Biochemist: The target is a chaperone from a viral metagenome: MRKVGGSSSSRRSAAGSSYSSRGTASLRHLPNGVFIQLEAPYNVAFQEEFKKSIISKKRMWDANDKSWYVVKDQFDKLCHLLDKFYDEVLLLDFPKNEVAEDAWSKLWLLPGAPLEVVRATYKALAMLYHPDRGGDDAVMKLINGAYKEILGELVNGDT

The starting minibinder is: QPPPVDVSKEMRESFEKYQKENPHEFDKDDLVIYNFEGQDYLIDHDENGEPLYYPLEYLEYFLNQ

Modelled complex:
């Protein structure tokens, strides 16, 4: 007459692991180096397509901040992938299209970079794209125009 | 190709515990940055799925062709 008294009460969560929200991914532009930081809620379908589309030498997982670091040349592909799997994609610290397209992005800079950084970057780009080194004259003109425009902004901002 | 380095038993157990507890974050084909006691390591896996440990300064080697 001894009752085997295993009371096991387990409550399963009613929803299991299914949430209807697809969530928000974010891409952060990093001013130094060759990476974009991707933070996104886990999504198995995204992970499968992400690793299929972006080869392993173009991505790494940082366990410290739970982020992917993806080489910048993958940006367009990464945006297309994220749009498929997430409700929202935030672009953080990217240069504004209008400003970035005109001056700061032509020099690979964030707006407001210190003048010494602007000058150093211009000199490096001018050496790389100089016609004497086989550079494209159109690229050189864009670099020169961007440098001149940024210098004008910095001088006018000092009133 | 620079060789992997030996790490302490505590470091290996720390990463293996992390991997076991987070099985969906990465797989054996992914390069991982992992901090242990203030030191960053690069972690790859061999063909058998066993971790290979590298100093962080080797990152440029892994990004090159």

Structural biologist: Every structure here is predicted, and every verdict on binding is computed from those structures rather than measured.

Biochemist: The first mutant has I to L at position 33, N to E at 35, D to T at 40 and F to I at 62. I33 lies against the target's M60 and D62, with backbone hydrogen bonds to its W61 and A63. N35 and D40 hydrogen-bond to target N64, and F62 grazes target K57. What happens?

Structural biologist: It ranks higher and becomes the parent sequence. L33 keeps the same contacts, E35 bonds to N64, T40 lets go, and I62 settles against K57. Binder E25 also rests on target K66. Closer packing may help, but no single swap can be credited.

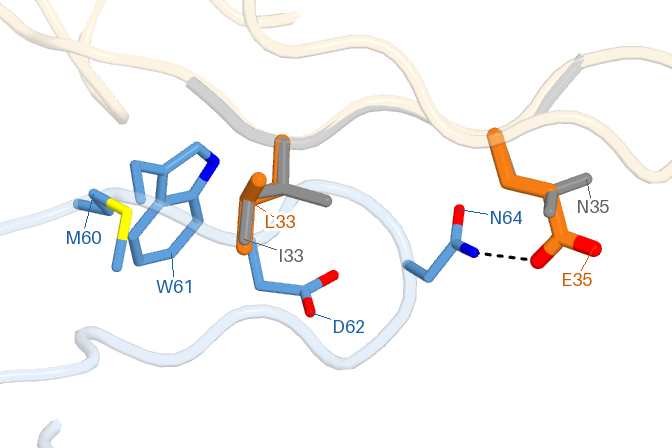
I to L at 33 and N to E at 35 near target M60, W61, D62 and N64, with old side chains gray, new ones orange and target residues blue. Here and below, any dashes link polar atoms that lie close in one sampled model; some don't hold up in repeat predictions, and the text doesn't count them.

Biochemist: Next come E to Y at position 25, D to Y at 27 and 30, and D to Q at 29. E25 forms a salt bridge with the target's K66, D27 with its K51, and D30 with its K51 and R59. D29 just brushes target S56.

Structural biologist: This scores far below the parent sequence, and the model cannot place the binder reliably. The acidic loop probably needs its charge to complement those basic residues, though three bulky rings could also crowd it.

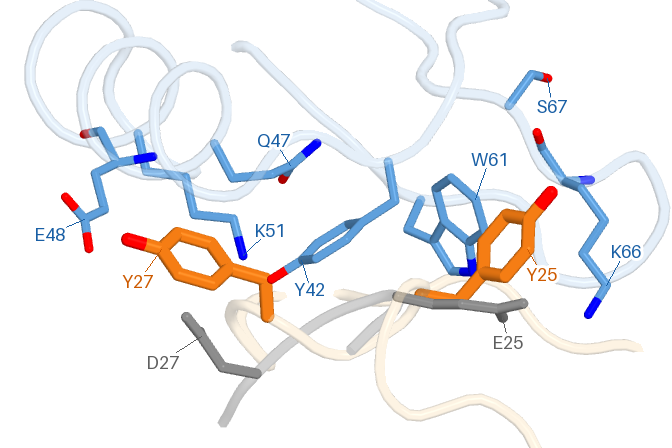
E to Y at 25 and D to Y at 27, overlaid on the parent pose near target K51, W61 and K66.

Biochemist: What about L to W at position 31, L to M at 33, E to R at 35 and I to D at 62? Both leucines touch target M60 and pair with its strand, E35 bonds to target N64, and I62 meets target K57.

Structural biologist: It is less likely to bind, by the model. No dependable pose emerges, so contacts cannot explain why. Reversing one charge and adding another are plausible causes.

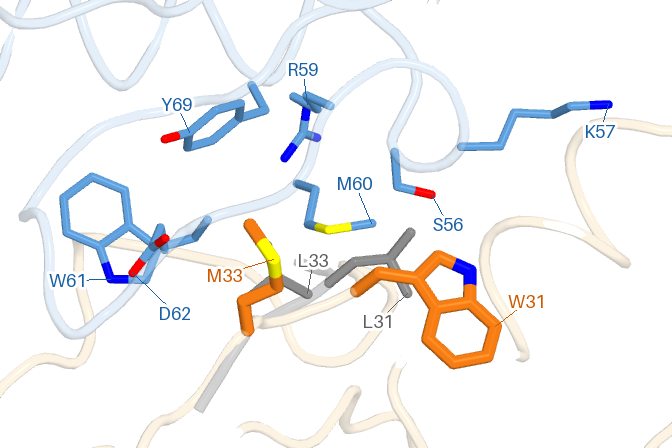
L to M at 33 and L to W at 31 beside target K57, M60, W61 and Y69.

Biochemist: Take F to A at position 26 and L to I at 63. F26 leans on the target's W61, and L63 on its F35.

Structural biologist: The modelled interaction gets stronger, and both swaps are carried forward. A26 still touches W61, so the ring seems unnecessary. I63 keeps F35 and adds target V71, while binder L31 and L42 pick up target K57 and M60, respectively. Isoleucine branches closer to the backbone, which may suit this hydrophobic patch.

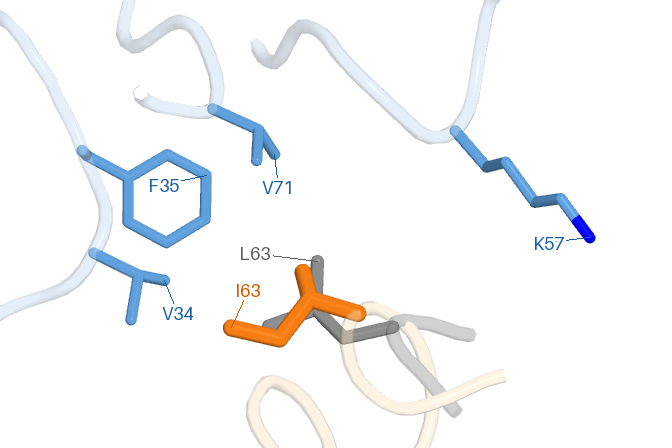
L to I at 63 among target V34, F35, K57 and V71.

Biochemist: Now H to Y at position 24, D to N at 27, L to I at 33 and L to M at 42. H24 skims target Y42, D27 pairs with target K51, and both leucines contact target M60.

Structural biologist: That mutant ranks lower. Y24 rests on target Y42 and I33 preserves the strand contacts, but N27 hardly reaches K51, M42 leaves the target, and binder L31 loses target K57. The missing salt bridge and packing probably outweigh the added aromatic contact.

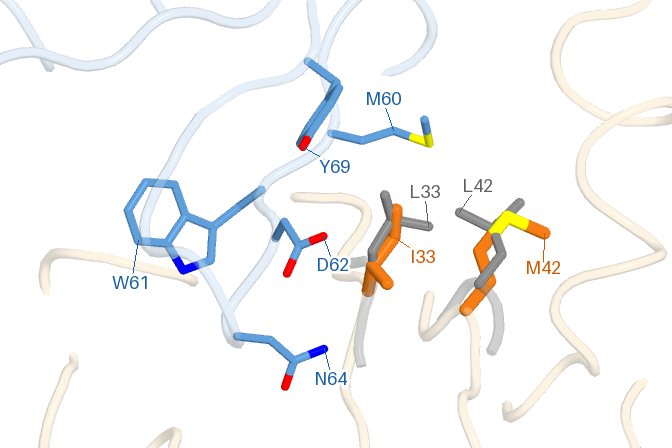
L to I at 33 and L to M at 42 near target M60, W61 and D62.

Biochemist: How about D to Q at position 30, V to F at 32, L to Y at 33 and L to N at 42? D30 bridges target K51 and R59, V32 lightly touches target W61 and A63, and the leucines sit against target M60.

Structural biologist: These swaps are expected to reduce affinity sharply, and the binder's placement becomes uncertain. Neutralizing D30 while putting a polar group beside M60 could undermine both charge pairing and hydrophobic packing.

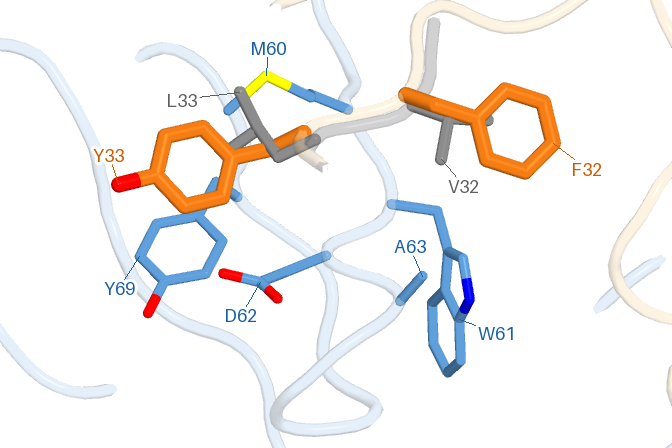
L to Y at 33 and V to F at 32 beside target M60, W61, D62 and A63.

Biochemist: Another mutant has E to D at position 25, A to K at 26, D to N at 30 and L to E at 33. E25 and D30 make their salt bridges, A26 touches target W61, and L33 lies on target M60 and D62.

Structural biologist: It ranks far lower, with no trustworthy pose. Electrostatics may be responsible: the loop becomes less negative beside the target's lysines, and E33 would bring an acid next to target D62.

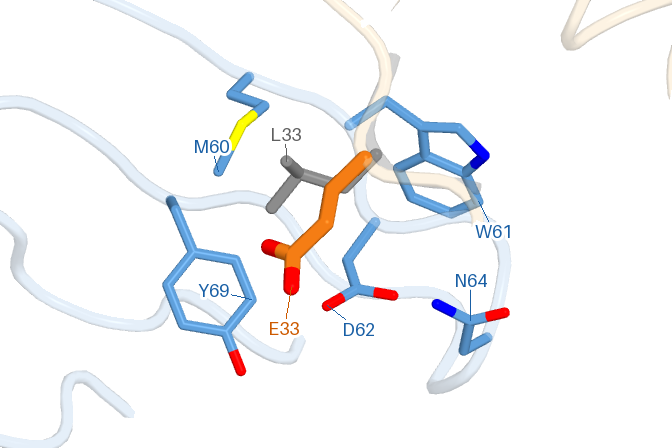
L to E at 33 near target M60, D62 and Y69.

Biochemist: Consider Y to Q at position 18, V to I at 32, L to P at 33 and Q to D at 65. Y18 hydrogen-bonds to target W61 and touches target A63, and the L33 backbone bonds to both. V32 grazes that pair, and Q65 grazes target K57.

Structural biologist: By the model, this is much less likely to bind, and its position is unresolved. Proline lacks a backbone amide hydrogen, so at 33 it probably disrupts strand pairing. Losing Y18 may add to the cost.

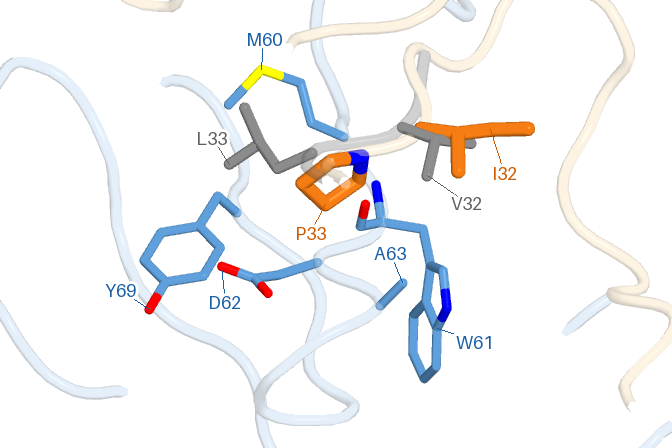
L to P at 33 and V to I at 32, overlaid on the parent pose near target W61 and A63.

Biochemist: And D to G at position 27, L to P at 31, L to I at 33 and T to D at 40? D27 pairs with the target's K51, L31 touches its K57 and M60, and L33 its M60 and D62. T40 has no lasting contact.

Structural biologist: The modelled interaction gets weaker. P31 keeps the backbone bond to target W61, presumably through its carbonyl, and trades K57 for target S56. I33 holds its contacts, and D40 only brushes target N64. G27 loses the salt bridge, a likely contributor, as with asparagine there.

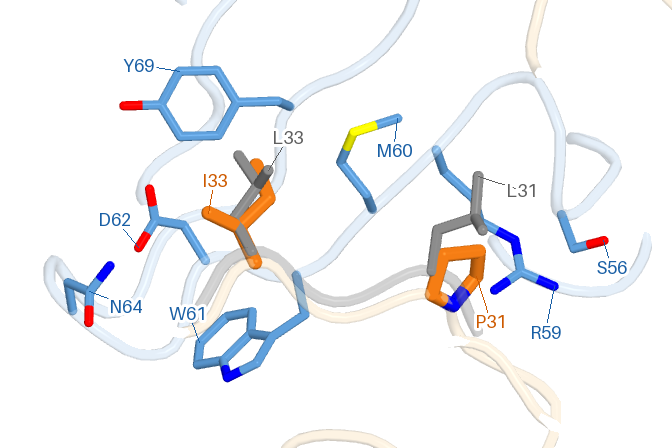
L to I at 33 and L to P at 31 near target S56, M60, W61 and D62.

Biochemist: Suppose only V to F at position 32 and L to Y at 33 are made. V32 has glancing contact with target W61 and A63, while L33 sits on target M60 and D62.

Structural biologist: The pair scores below the parent sequence. F32 meets W61, Y33 adds target M1, and binder A26 reaches target W68, but binder E25 and D27 lose their salt bridges. The rings may nudge the loop out of place. The drop is smaller than when positions 30 and 42 change too, suggesting that at least one of those matters.

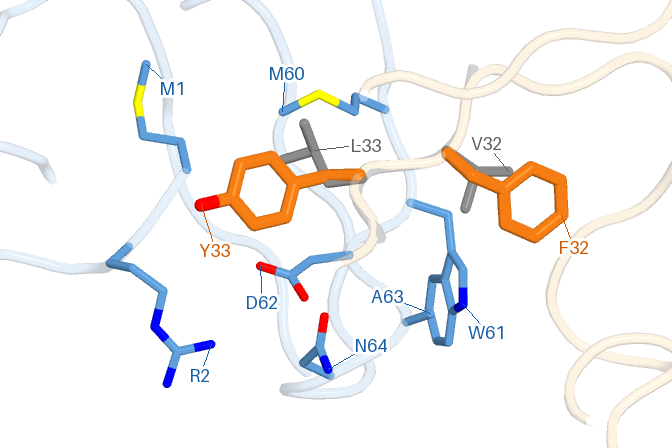
L to Y at 33 and V to F at 32 with target M1, M60, W61 and D62.

Biochemist: What of D to E at position 6, K to R at 20, L to W at 31 and D to T at 44? Only L31 steadily contacts the target, at K57, M60 and the W61 backbone.

Structural biologist: This set is expected to enhance affinity and gives the new parent sequence. W31 keeps those contacts and adds target S56. Binder L33 gains target Y69, while binder I63 loses target F35. The broad indole is the likeliest contributor, since the other swaps stay off the interface, but it is not isolated. Its earlier appearance in a lower-ranked mutant may reflect the accompanying swaps.

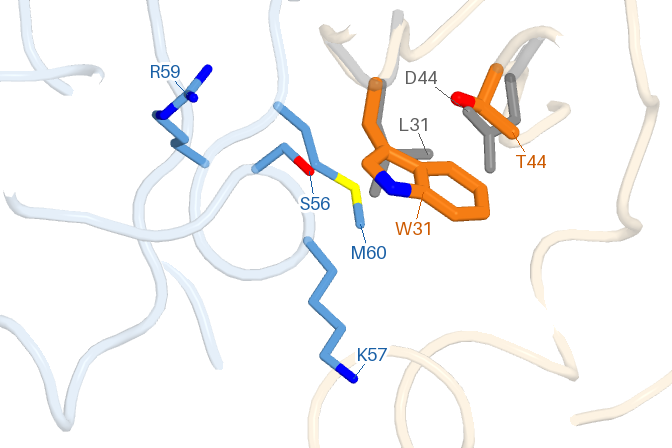
L to W at 31 and D to T at 44, with target S56, K57, R59 and M60.

Biochemist: Next, A to S at position 26, V to I at 32, L to V at 33 and L to I at 59. A26 touches target W61, which V32 skims. L33 contacts target M60, D62 and Y69, and L59 target V34, F35 and M60.

Structural biologist: It ranks about level, so the parent sequence stays. S26 and I32 make only light contact, V33 loses M60 and Y69, and I59 loses V34. Binder W31 gives up target K57 and M60, but binder I62 takes up both, and binder H24 meets target Y42. The gains seem to offset the losses.

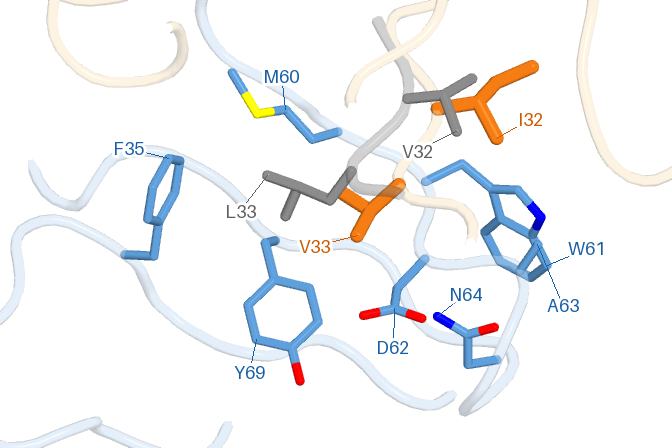
L to V at 33 and V to I at 32 near target M60, D62, A63 and Y69.

Biochemist: Then A to W at position 26, L to M at 33, Y to M at 34 and I to Q at 63? A26 rests on the target's W61, L33 on its M60, D62 and Y69, Y34 on its A63, and I63 on its V34 and V71.

Structural biologist: The modelled interaction gets much weaker. W26 finds no stable contact, M34 scarcely reaches A63, and binder M33 and L59 both lose M60. Q63 leaves the valines and bonds to the backbone of target K57, while binder N22 bonds to target K66. Those polar contacts apparently cannot replace the hydrophobic packing.

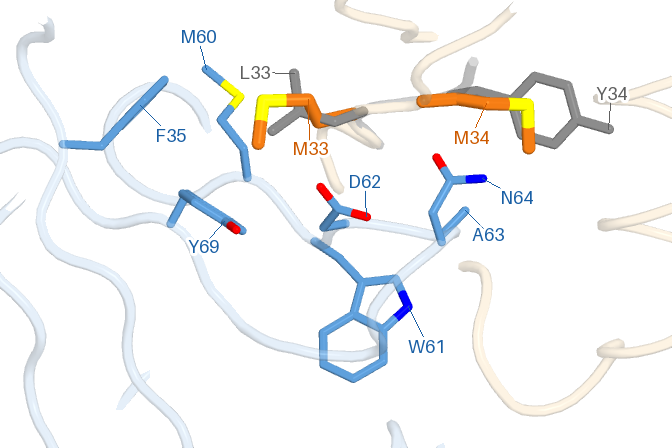
L to M at 33 and Y to M at 34 beside target M60, A63 and Y69.

Biochemist: How does D to Q at position 30, with L to K at 33, L to Y at 42 and L to P at 59, fare? D30 bridges target K51 and R59, and all three leucines touch target M60.

Structural biologist: It scores far below the parent sequence. K33 forms a salt bridge with target D62 and binder Y42 retains M60, but Q30 trades its salt bridges for a hydrogen bond to K51. P59 loses contact, and binder A26 and W31 shed packing too. Proline may distort its helix, compounding the lost charge pairing.

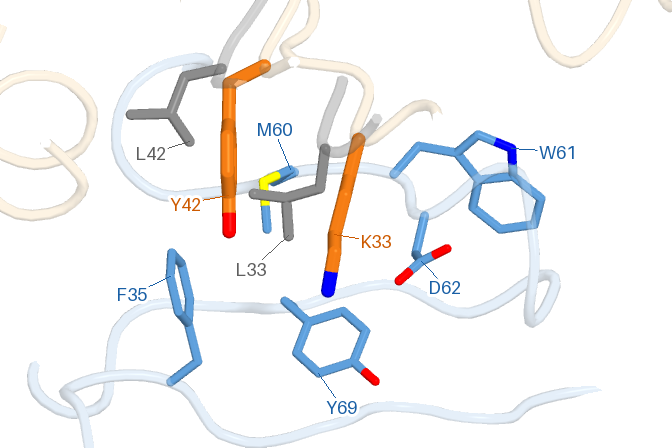
L to K at 33 and L to Y at 42 near target F35, M60 and D62.

Biochemist: Take L to D at position 59 and Q to K at 65. L59 covers target V34, F35 and M60, and Q65 has a backbone hydrogen bond with target K57.

Structural biologist: The model makes this less likely to bind. Neither new residue holds a contact, the pose shifts, and binder W31, L33 and L42 each lose packing, although binder H24 gains target Y42. Burying aspartate against a nonpolar patch is probably too costly, and K65 may be repelled by K57.

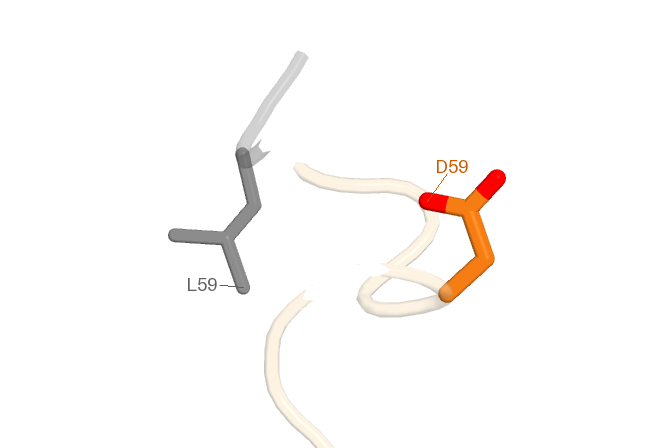
L to D at 59, with the old binder overlaid on the new pose and no target residue close enough to draw.

Biochemist: What about E to P at position 6 and I to L at 63? E6 has no steady partner. I63 touches target V34 and V71 and has a backbone hydrogen bond with target K58.

Structural biologist: This is expected to reduce affinity. L63 exchanges those contacts for target F35, and binder L33 loses target Y69, though binder E35 bonds to target N64. Both comparisons of leucine with isoleucine here favor isoleucine, suggesting that shape matters, although each includes a second swap.

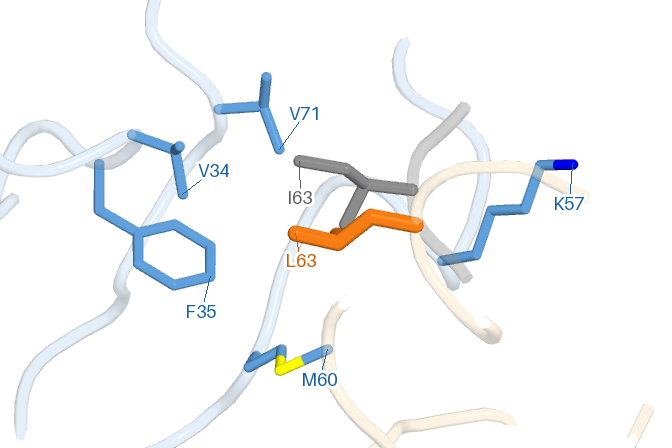
I to L at 63 among target V34, F35, K57, M60 and V71.

Biochemist: Which design comes out best overall?

Structural biologist: The one combining the first, fourth and eleventh mutants, which ranks far higher than the start in the predictions: QPPPVEVSKEMRESFEKYQRENPHEADKDDWVLYEFEGQTYLITHDENGEPLYYPLEYLEYIINQ

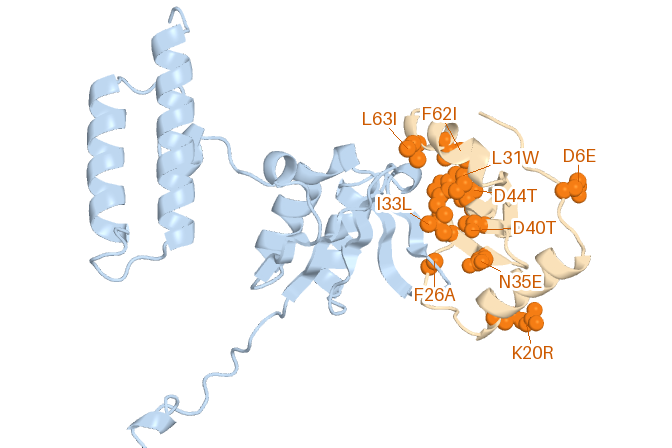
The whole final complex, with the target pale blue, the binder pale orange and side chains that differ from the start as orange spheres.

Biochemist: So what does this target want from a binder?

Structural biologist: The predictions favor a strand whose backbone at positions 31 and 33 pairs with target W61 and A63, with a broad hydrophobic side chain such as tryptophan at 31 and a medium aliphatic one such as leucine at 33. Beside it, they favor acids at 25, 27 and 30 facing target K66, K51 and R59. Alanine suffices at 26, and the best design keeps tyrosines at 18 and 34 against target A63. Leucines at 42 and 59 and isoleucine at 63 cover the target's V34, F35, M60 and V71.

Since the swaps come in groups, the cautions are inferences: avoid neutralizing the loop, crowding 32 and 33 with aromatic rings, placing proline or a charge at 33, or giving up the aliphatic side chains at 42, 59 and 63.